Mutating a helical minibinder against a GRF-type domain-containing protein

Target, a GRF-type domain-containing protein from Brassiceae (possibly one domain of it): MDLSSGSSRNSRNRGYGNRKMCACQLPAKIFTAWTDKNPGRRFYGCELYKEGGNDHCSYFAWFDEEEVKGWAKRALIQARDEIREKKKRINELTASINELTATVNELRMELEQKKVEKPGSREMVVYR

Starting binder, 63 residues: MTEEEFLERFRERFRRHVPDASDDDIDEAAIMVQAAQSGKDEPDYTEEGVEAAVEFVLRARRQ

A model of the two together, with the target as the first chain:
């Protein structure tokens, strides 16, 4: 009886390759790693992290079976670090904008109070 | 704290609980935690967040 090659070749590996299932019986999602060791390397995982930490599933398997190495790895790490630095700068500028906006609003309120106390006085343009 | 500081504290805490974890085990755990936090509108990069992440991974490993 010689069934080994046909059965093995048509086995679950080939039918399985289209979809990974986590222990929760749901299709696994693809995520991207950004650690120094595996920058840009994709993996399958459960979505429970995103939904607030239900711990029913710890499914993990590499989508990209080869590690990123050499020049491509260094380039990805550098790009990641530049993006992090730009995000940090954006956050700092956003905080500065919020602070200035609050100051402008305070000055507008002070100016409006002075208009209520002395309406019409602003027509006196003072150039000295 | 920064994501980088958060992940470093996660690695330290995780290794205390799993002292024989390989570098690959630790990196994979950190990757799972990083992905979970990066999907949130407001990542929980706090000391409580580090503790919660470690507990999650430890619980997941016991399954």
């Amino acid at each position: 009886m010689d069934l080994s090659s046909g059965s093995s070749r048509n086995s679950r590996n080939r039918g399985y390759g289209n979809r990974k299932m986590c222990a929760c019986q749901l299709p696994a999602k693809i995520f991207t790693a950004w650690t120094d060791k595996n920058p840009g390397r994709r993996f399958y995982g459960c979505e429970l992290y995103k939904e607030g930490g239900n711990d029913h599933c710890s499914y993990f398997a590499w989508f990209d079976e080869e590690e990123v190495k050499g020049w491509a790895k260094r380039a990805l790490i550098q790009a990641r670090d530049e993006i992090r630095e730009k995000k940090k700068r954006i956050n700092e500028l956003t905080a500065s904008i919020n602070e200035l906006t609050a100051t402008v609003n305070e000055l507008r309120m002070e100016l409006e109070q002075k208009k209520v106390e002395k309406p019409g006085s602003r027509e006196m343009v003072v150039y000295r | 704290m920064t994501e980088e500081e958060f992940l470093e504290r996660f690695r330290e805490r995780f290794r205390r609980h799993v002292p024989d974890a390989s570098d690959d085990d630790i990196d994979e755990a950190a990757i799972m935690v990083q992905a979970a936090q990066s999907g949130k509108d407001e990542p929980d990069y706090t000391e409580e967040g580090v503790e919660a992440a470690v507990e999650f991974v430890l619980r997941a490993r016991r399954q």

The site comprised target strand residues F31, A33 and F43, loop residues including W34 to N38, Y49 to G53, H56 to F60 and W62, and helical residues R80 and R84. All structures and changes in binding came from computational prediction, not from experiments.

Binder helix 2 made most of the starting contacts. Its I31, M32, A35 and A36 lay against a largely aromatic target surface, E28 touched target F60, and D24, D27 and Q34 made polar contacts along the target's W34 to N38 loop. On helix 1, E3 paired with target R84, while F56 and A60 on helix 3 met target Y49 and S58, respectively. Every mutation was made in the binder, and each variant was compared with the parent, meaning the best design up to that point.

E28->N, on helix 2, was predicted to destabilize the complex. The glutamate had rested against target F60, whereas the asparagine variant could not be placed reliably on the target. Asparagine is both shorter and neutral, so either reach or charge could have mattered. The starting design remained the parent.

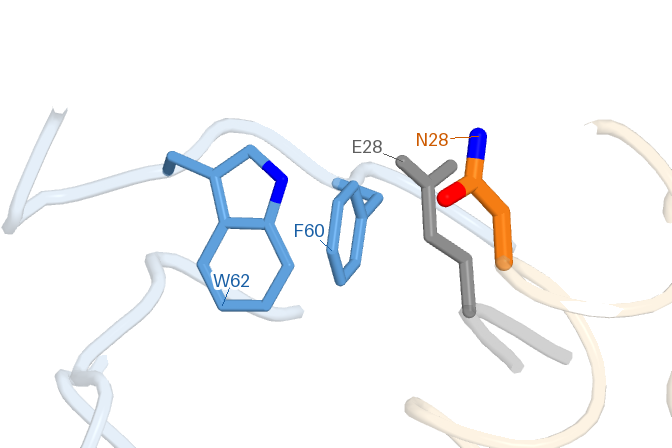
E28->N near target F60 and W62, with the old side chain in gray, the new one in orange and target residues in blue. Only one of the repeated predictions is pictured each time, with dashes for its possible hydrogen bonds; the description keeps to bonds found in a majority of the models.

E28->Q was predicted to leave the stability of the complex about the same. Glutamine drops the charge but keeps the length, and it preserved the contact with target F60. Set beside asparagine, this suggested that reach mattered more than charge. The parent kept E28.

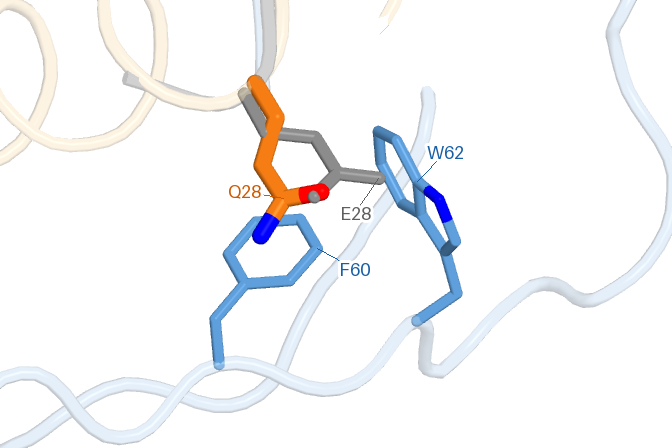
E28->Q shown with target F60 and W62.

The combination R11->L + D27->Q + A35->E was predicted to destabilize the complex and was dropped. In the parent, R11 on helix 1 grazed target T35, D27 hydrogen-bonded to target T35 and N38, and A35 sat against target F31. The variant had no dependable binding geometry. Disturbed hydrogen bonds or a charge placed beside an aromatic ring were plausible causes, but the mutations could not be judged separately.

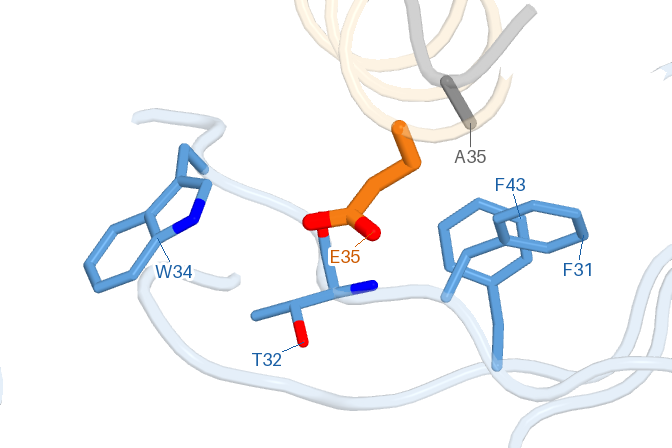
A35->E with target F31, T32, W34 and F43.

With Q63->E, at the binder's C-terminus, predicted stability hardly changed. Q63 had only brushed target H56 and C57. The variant's placement was uncertain, so its contacts could not explain the result, and it was not adopted.

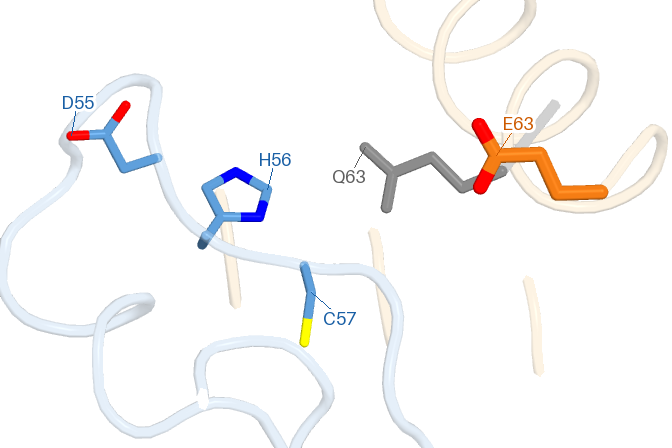
Q63->E beside target D55, H56 and C57.

M32->Y, in the middle of helix 2, was predicted to destabilize the complex. Methionine had nestled against target Y49 and F60, and with tyrosine no trustworthy arrangement emerged. A flexible chain may fit among these rings where a broad, rigid one cannot. M32 stayed.

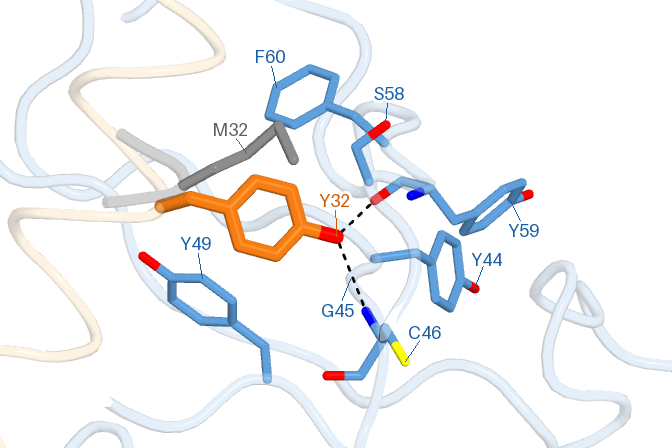
M32->Y among target Y44, G45, C46, Y49, S58, Y59 and F60.

D27->E, on helix 2, was predicted to stabilize the complex. Like the aspartate, the glutamate hydrogen-bonded to target T35 and N38 and lay against K37. Elsewhere, binder I31 gained contact with target F60, and binder Q34 added a hydrogen bond to the backbone of target T35. There were costs: binder D24 lost its salt bridge with target K37, binder A35 lost contact with target F31, and binder E4 came near the like-charged target D36. The extra methylene may have let the helix settle better while keeping its polar anchor. This variant became the parent.

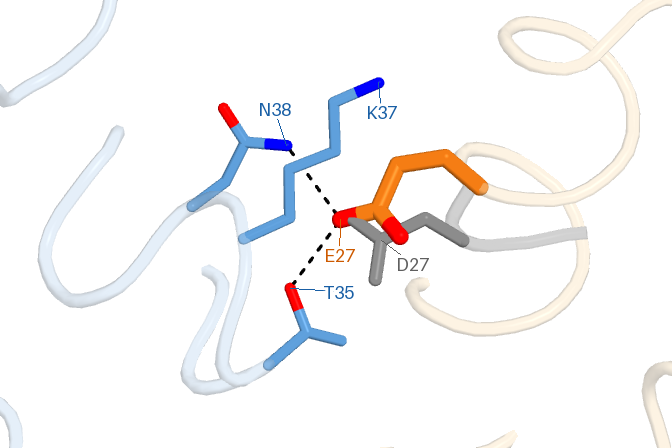
D27->E with target T35, K37 and N38.

R59->F, on helix 3, had little predicted effect on stability. The arginine had skimmed target G52, G53 and H56, and the phenylalanine leaned on target N54 instead. This polar loop seemed to offer little to an aromatic ring, and the mutation was not retained.

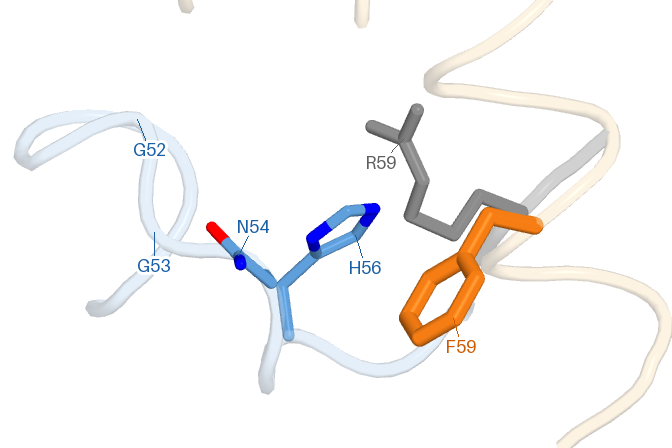
R59->F next to target G52, G53, N54 and H56.

Q34->M, on helix 2, was predicted to destabilize the complex. Glutamine had lain against target W34 and T35 and hydrogen-bonded to the backbone of both. Methionine held no consistent contact, and the binder shifted on the target. As the two side chains are similar in size, the likely loss was the amide, which can satisfy exposed backbone groups and so fix a helix in place. Q34 stayed.

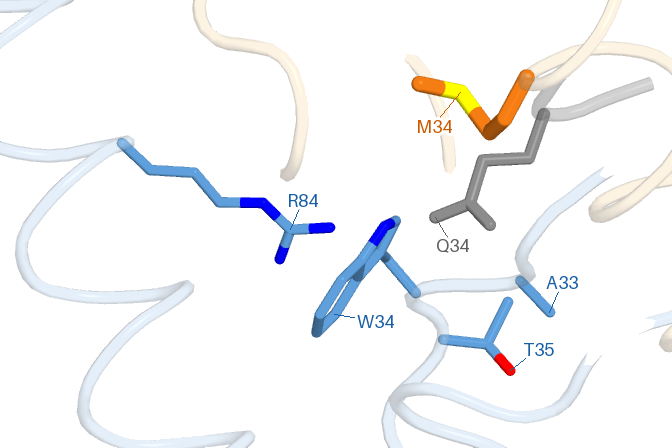
Q34->M with target A33, W34, T35 and R84.

For E28->I + M32->V + Q63->Y, the prediction was a strongly destabilized complex. In the parent, E28 touched target F60, M32 reached target Y49, S58 and F60, and Q63 rested on target H56 and C57. The variant could not be positioned with confidence and was discarded. Isoleucine and valine branch close to the backbone, reach less far and favor helices less than the residues they replaced, though no single mutation could be blamed.

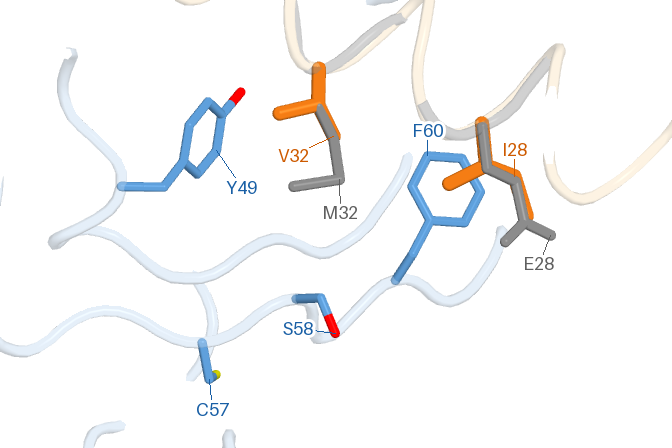
M32->V and E28->I, laid onto the parent's pose, with target Y49, C57, S58 and F60.

E28->D was predicted to destabilize the complex severely. Where glutamate had reached target F60, aspartate left the binder without a reliable placement. The charge was unchanged and the chain one methylene shorter, which supported the inference that length mattered here. E28 was kept.

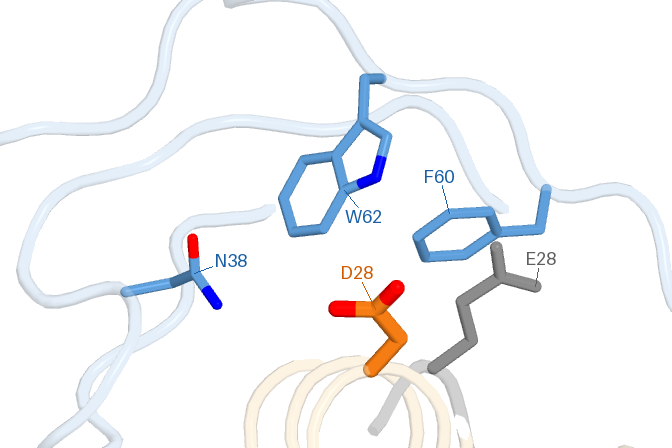
E28->D near target N38, F60 and W62.

V57->Y, on helix 3, was predicted to stabilize the complex. Valine had made no lasting contact with the target, but tyrosine extended to target Y49 and S58, and binder A60 also gained contact with Y49. The larger side chain apparently filled open space at the edge of the aromatic surface without displacing an existing contact. Y57 was carried forward in the new parent.

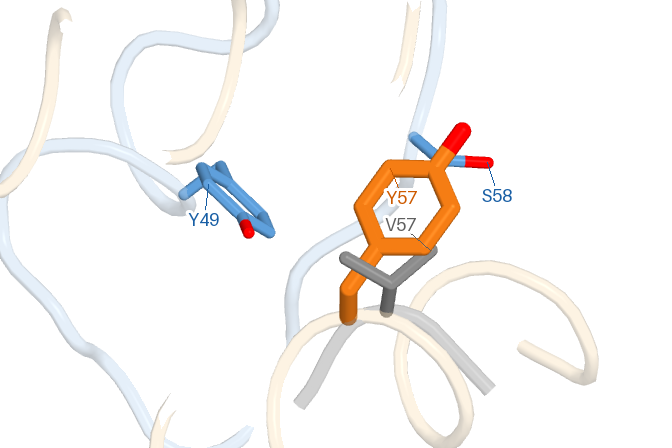
V57->Y with target Y49 and S58.

K40->R, in the loop after helix 2, was predicted to neither stabilize nor destabilize the complex appreciably. Neither residue engaged the target consistently in these models, and the swap preserved the positive charge. The parent kept its lysine.

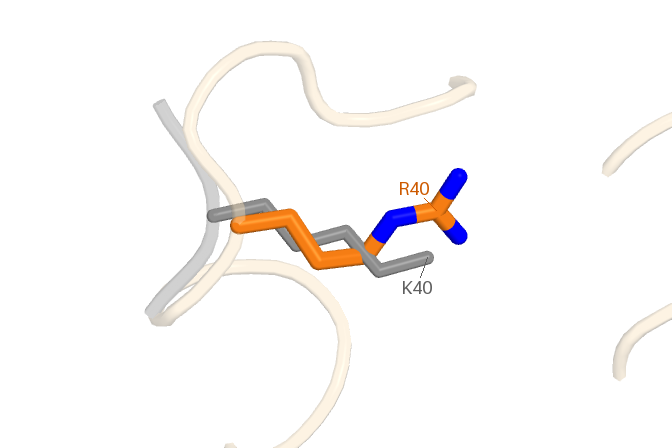
K40->R, with no target residue close enough to be drawn.

S22->D + M32->R + A60->F was predicted to destabilize the complex substantially. Loop position 22 made no persistent contact before or after. R32 still touched target Y49 and S58 and hydrogen-bonded to the backbone of S58 and Y59, but it lost methionine's contact with target F60. On helix 3, the new phenylalanine kept alanine's contacts with target H56 and S58 but not those with Y49 and C57. Binder F56 also parted from target G52, and binder Y57 from target Y49. A charge among the rings, or bulk that pushed helix 3 away, could each have outweighed the new hydrogen bonds. None of these mutations was kept.

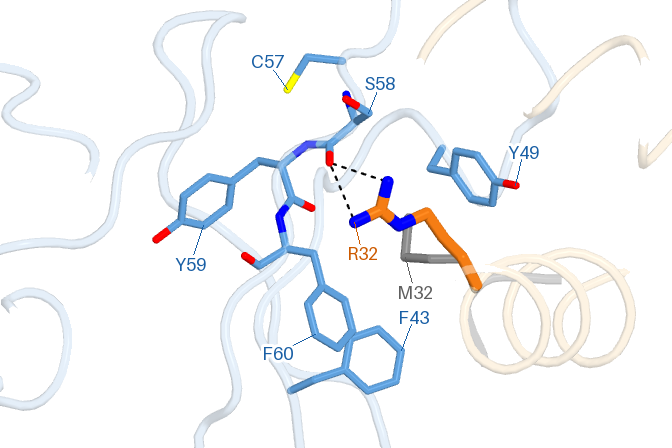
M32->R with target F43, Y49, C57, S58, Y59 and F60.

E4->N + V33->T + A35->Q was predicted to stabilize the complex. On helix 1, E4 had formed salt bridges with target R80 and R84 but sat near the acidic target D36. Asparagine gave up both the bridges and the repulsion, and hydrogen-bonded to R84. On helix 2, T33 just brushed target Y49, as valine had. A35 had only grazed target F43 and K50, whereas glutamine lay against target F31 and F43. Relief of repulsion and fuller coverage of the rings were both plausible contributions, but neither was tested alone. All three mutations entered the parent.

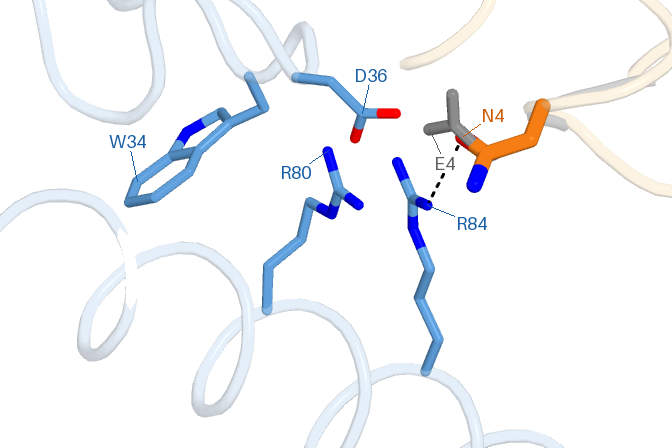
E4->N with target W34, D36, R80 and R84.

E27->L was predicted to destabilize the complex markedly. The glutamate had hydrogen-bonded to target T35 and N38 and lain along K37, and the leucine variant had no well-defined position on the target. A hydrocarbon side chain cannot accept hydrogen bonds, so it probably removed the anchor that both aspartate and glutamate had supplied. E27 stayed.

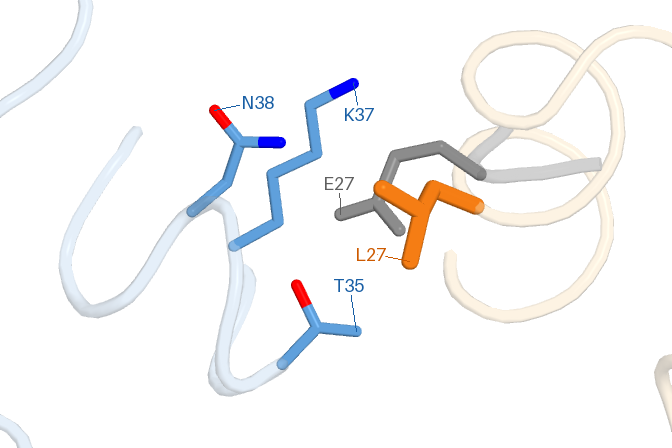
E27->L, laid onto the parent's pose, with target T35, K37 and N38.

E28->L was predicted to destabilize the complex sharply. Leucine still touched target F60, but the binder moved. Binder N4 lost its hydrogen bond to target R84, binder E27 its close fit against target T35, and binder M32 its contact with target S58, while binder R11 approached the like-charged target K37. Touching F60 was evidently not enough: the position seemed to need the long, polar-tipped shape shared by glutamate and glutamine. The parent was unchanged.

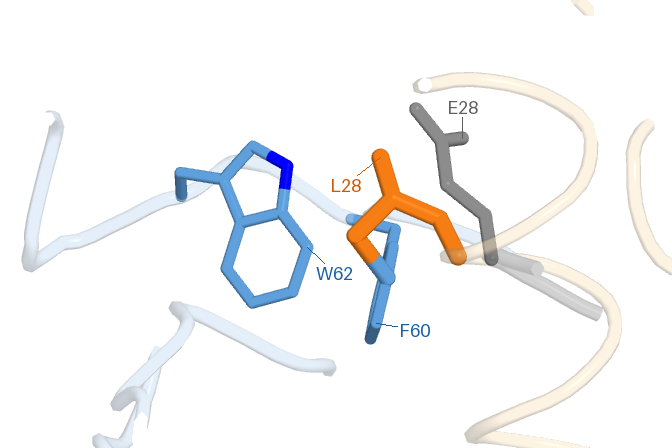
E28->L with target F60 and W62.

The best design carried E4->N + D27->E + V33->T + A35->Q + V57->Y. It was predicted to form a far more stable complex than the starting design, and its interface was modelled with confidence. In that model, binder Q37 and K40 also engaged target E51, through a hydrogen bond and a salt bridge respectively.

Its sequence was: MTENEFLERFRERFRRHVPDASDDDIEEAAIMTQQAQSGKDEPDYTEEGVEAAVEFYLRARRQ

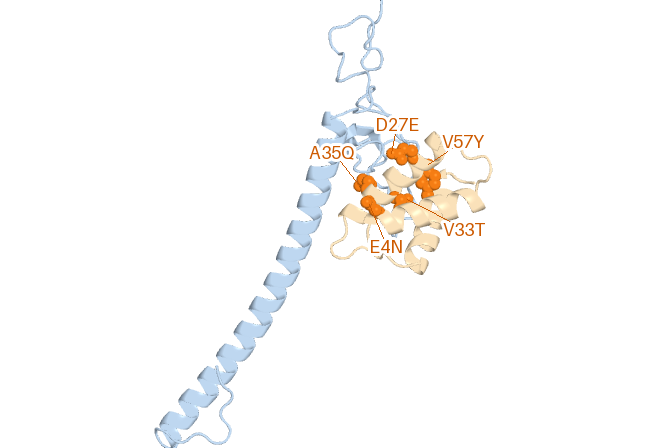
The whole final complex, with the target in pale blue, the binder in pale orange and the side chains that differ from the start as orange spheres.

Taken together, the predictions favored a binder that covered the target's aromatic surface with helix 2 and held its edge with hydrogen bonds. Position 27 needed an acceptor for target T35 and N38, with glutamate preferred to aspartate. Position 34 favored glutamine, whose amide reached the backbone of target W34 and T35. Position 28 favored glutamate or glutamine beside target F60. The nonpolar center came from the flexible M32, against target Y49 and F60, and from I31, which was never varied. On helix 3, tyrosine at 57 improved predicted binding, joining F56 and the small A60 around target Y49. N4 near target R84 and Q35 against target F31 and F43 were favored only as part of a combination, and the swaps tried alone at 40, 59 and 63 made little difference.

The predictions argued against nonpolar replacements at 27 and 34, shorter or branched hydrophobic side chains at 28, and tyrosine at 32. Valine or arginine at 32, glutamate at 35 and phenylalanine at 60 also warranted caution, although each was seen only alongside other mutations.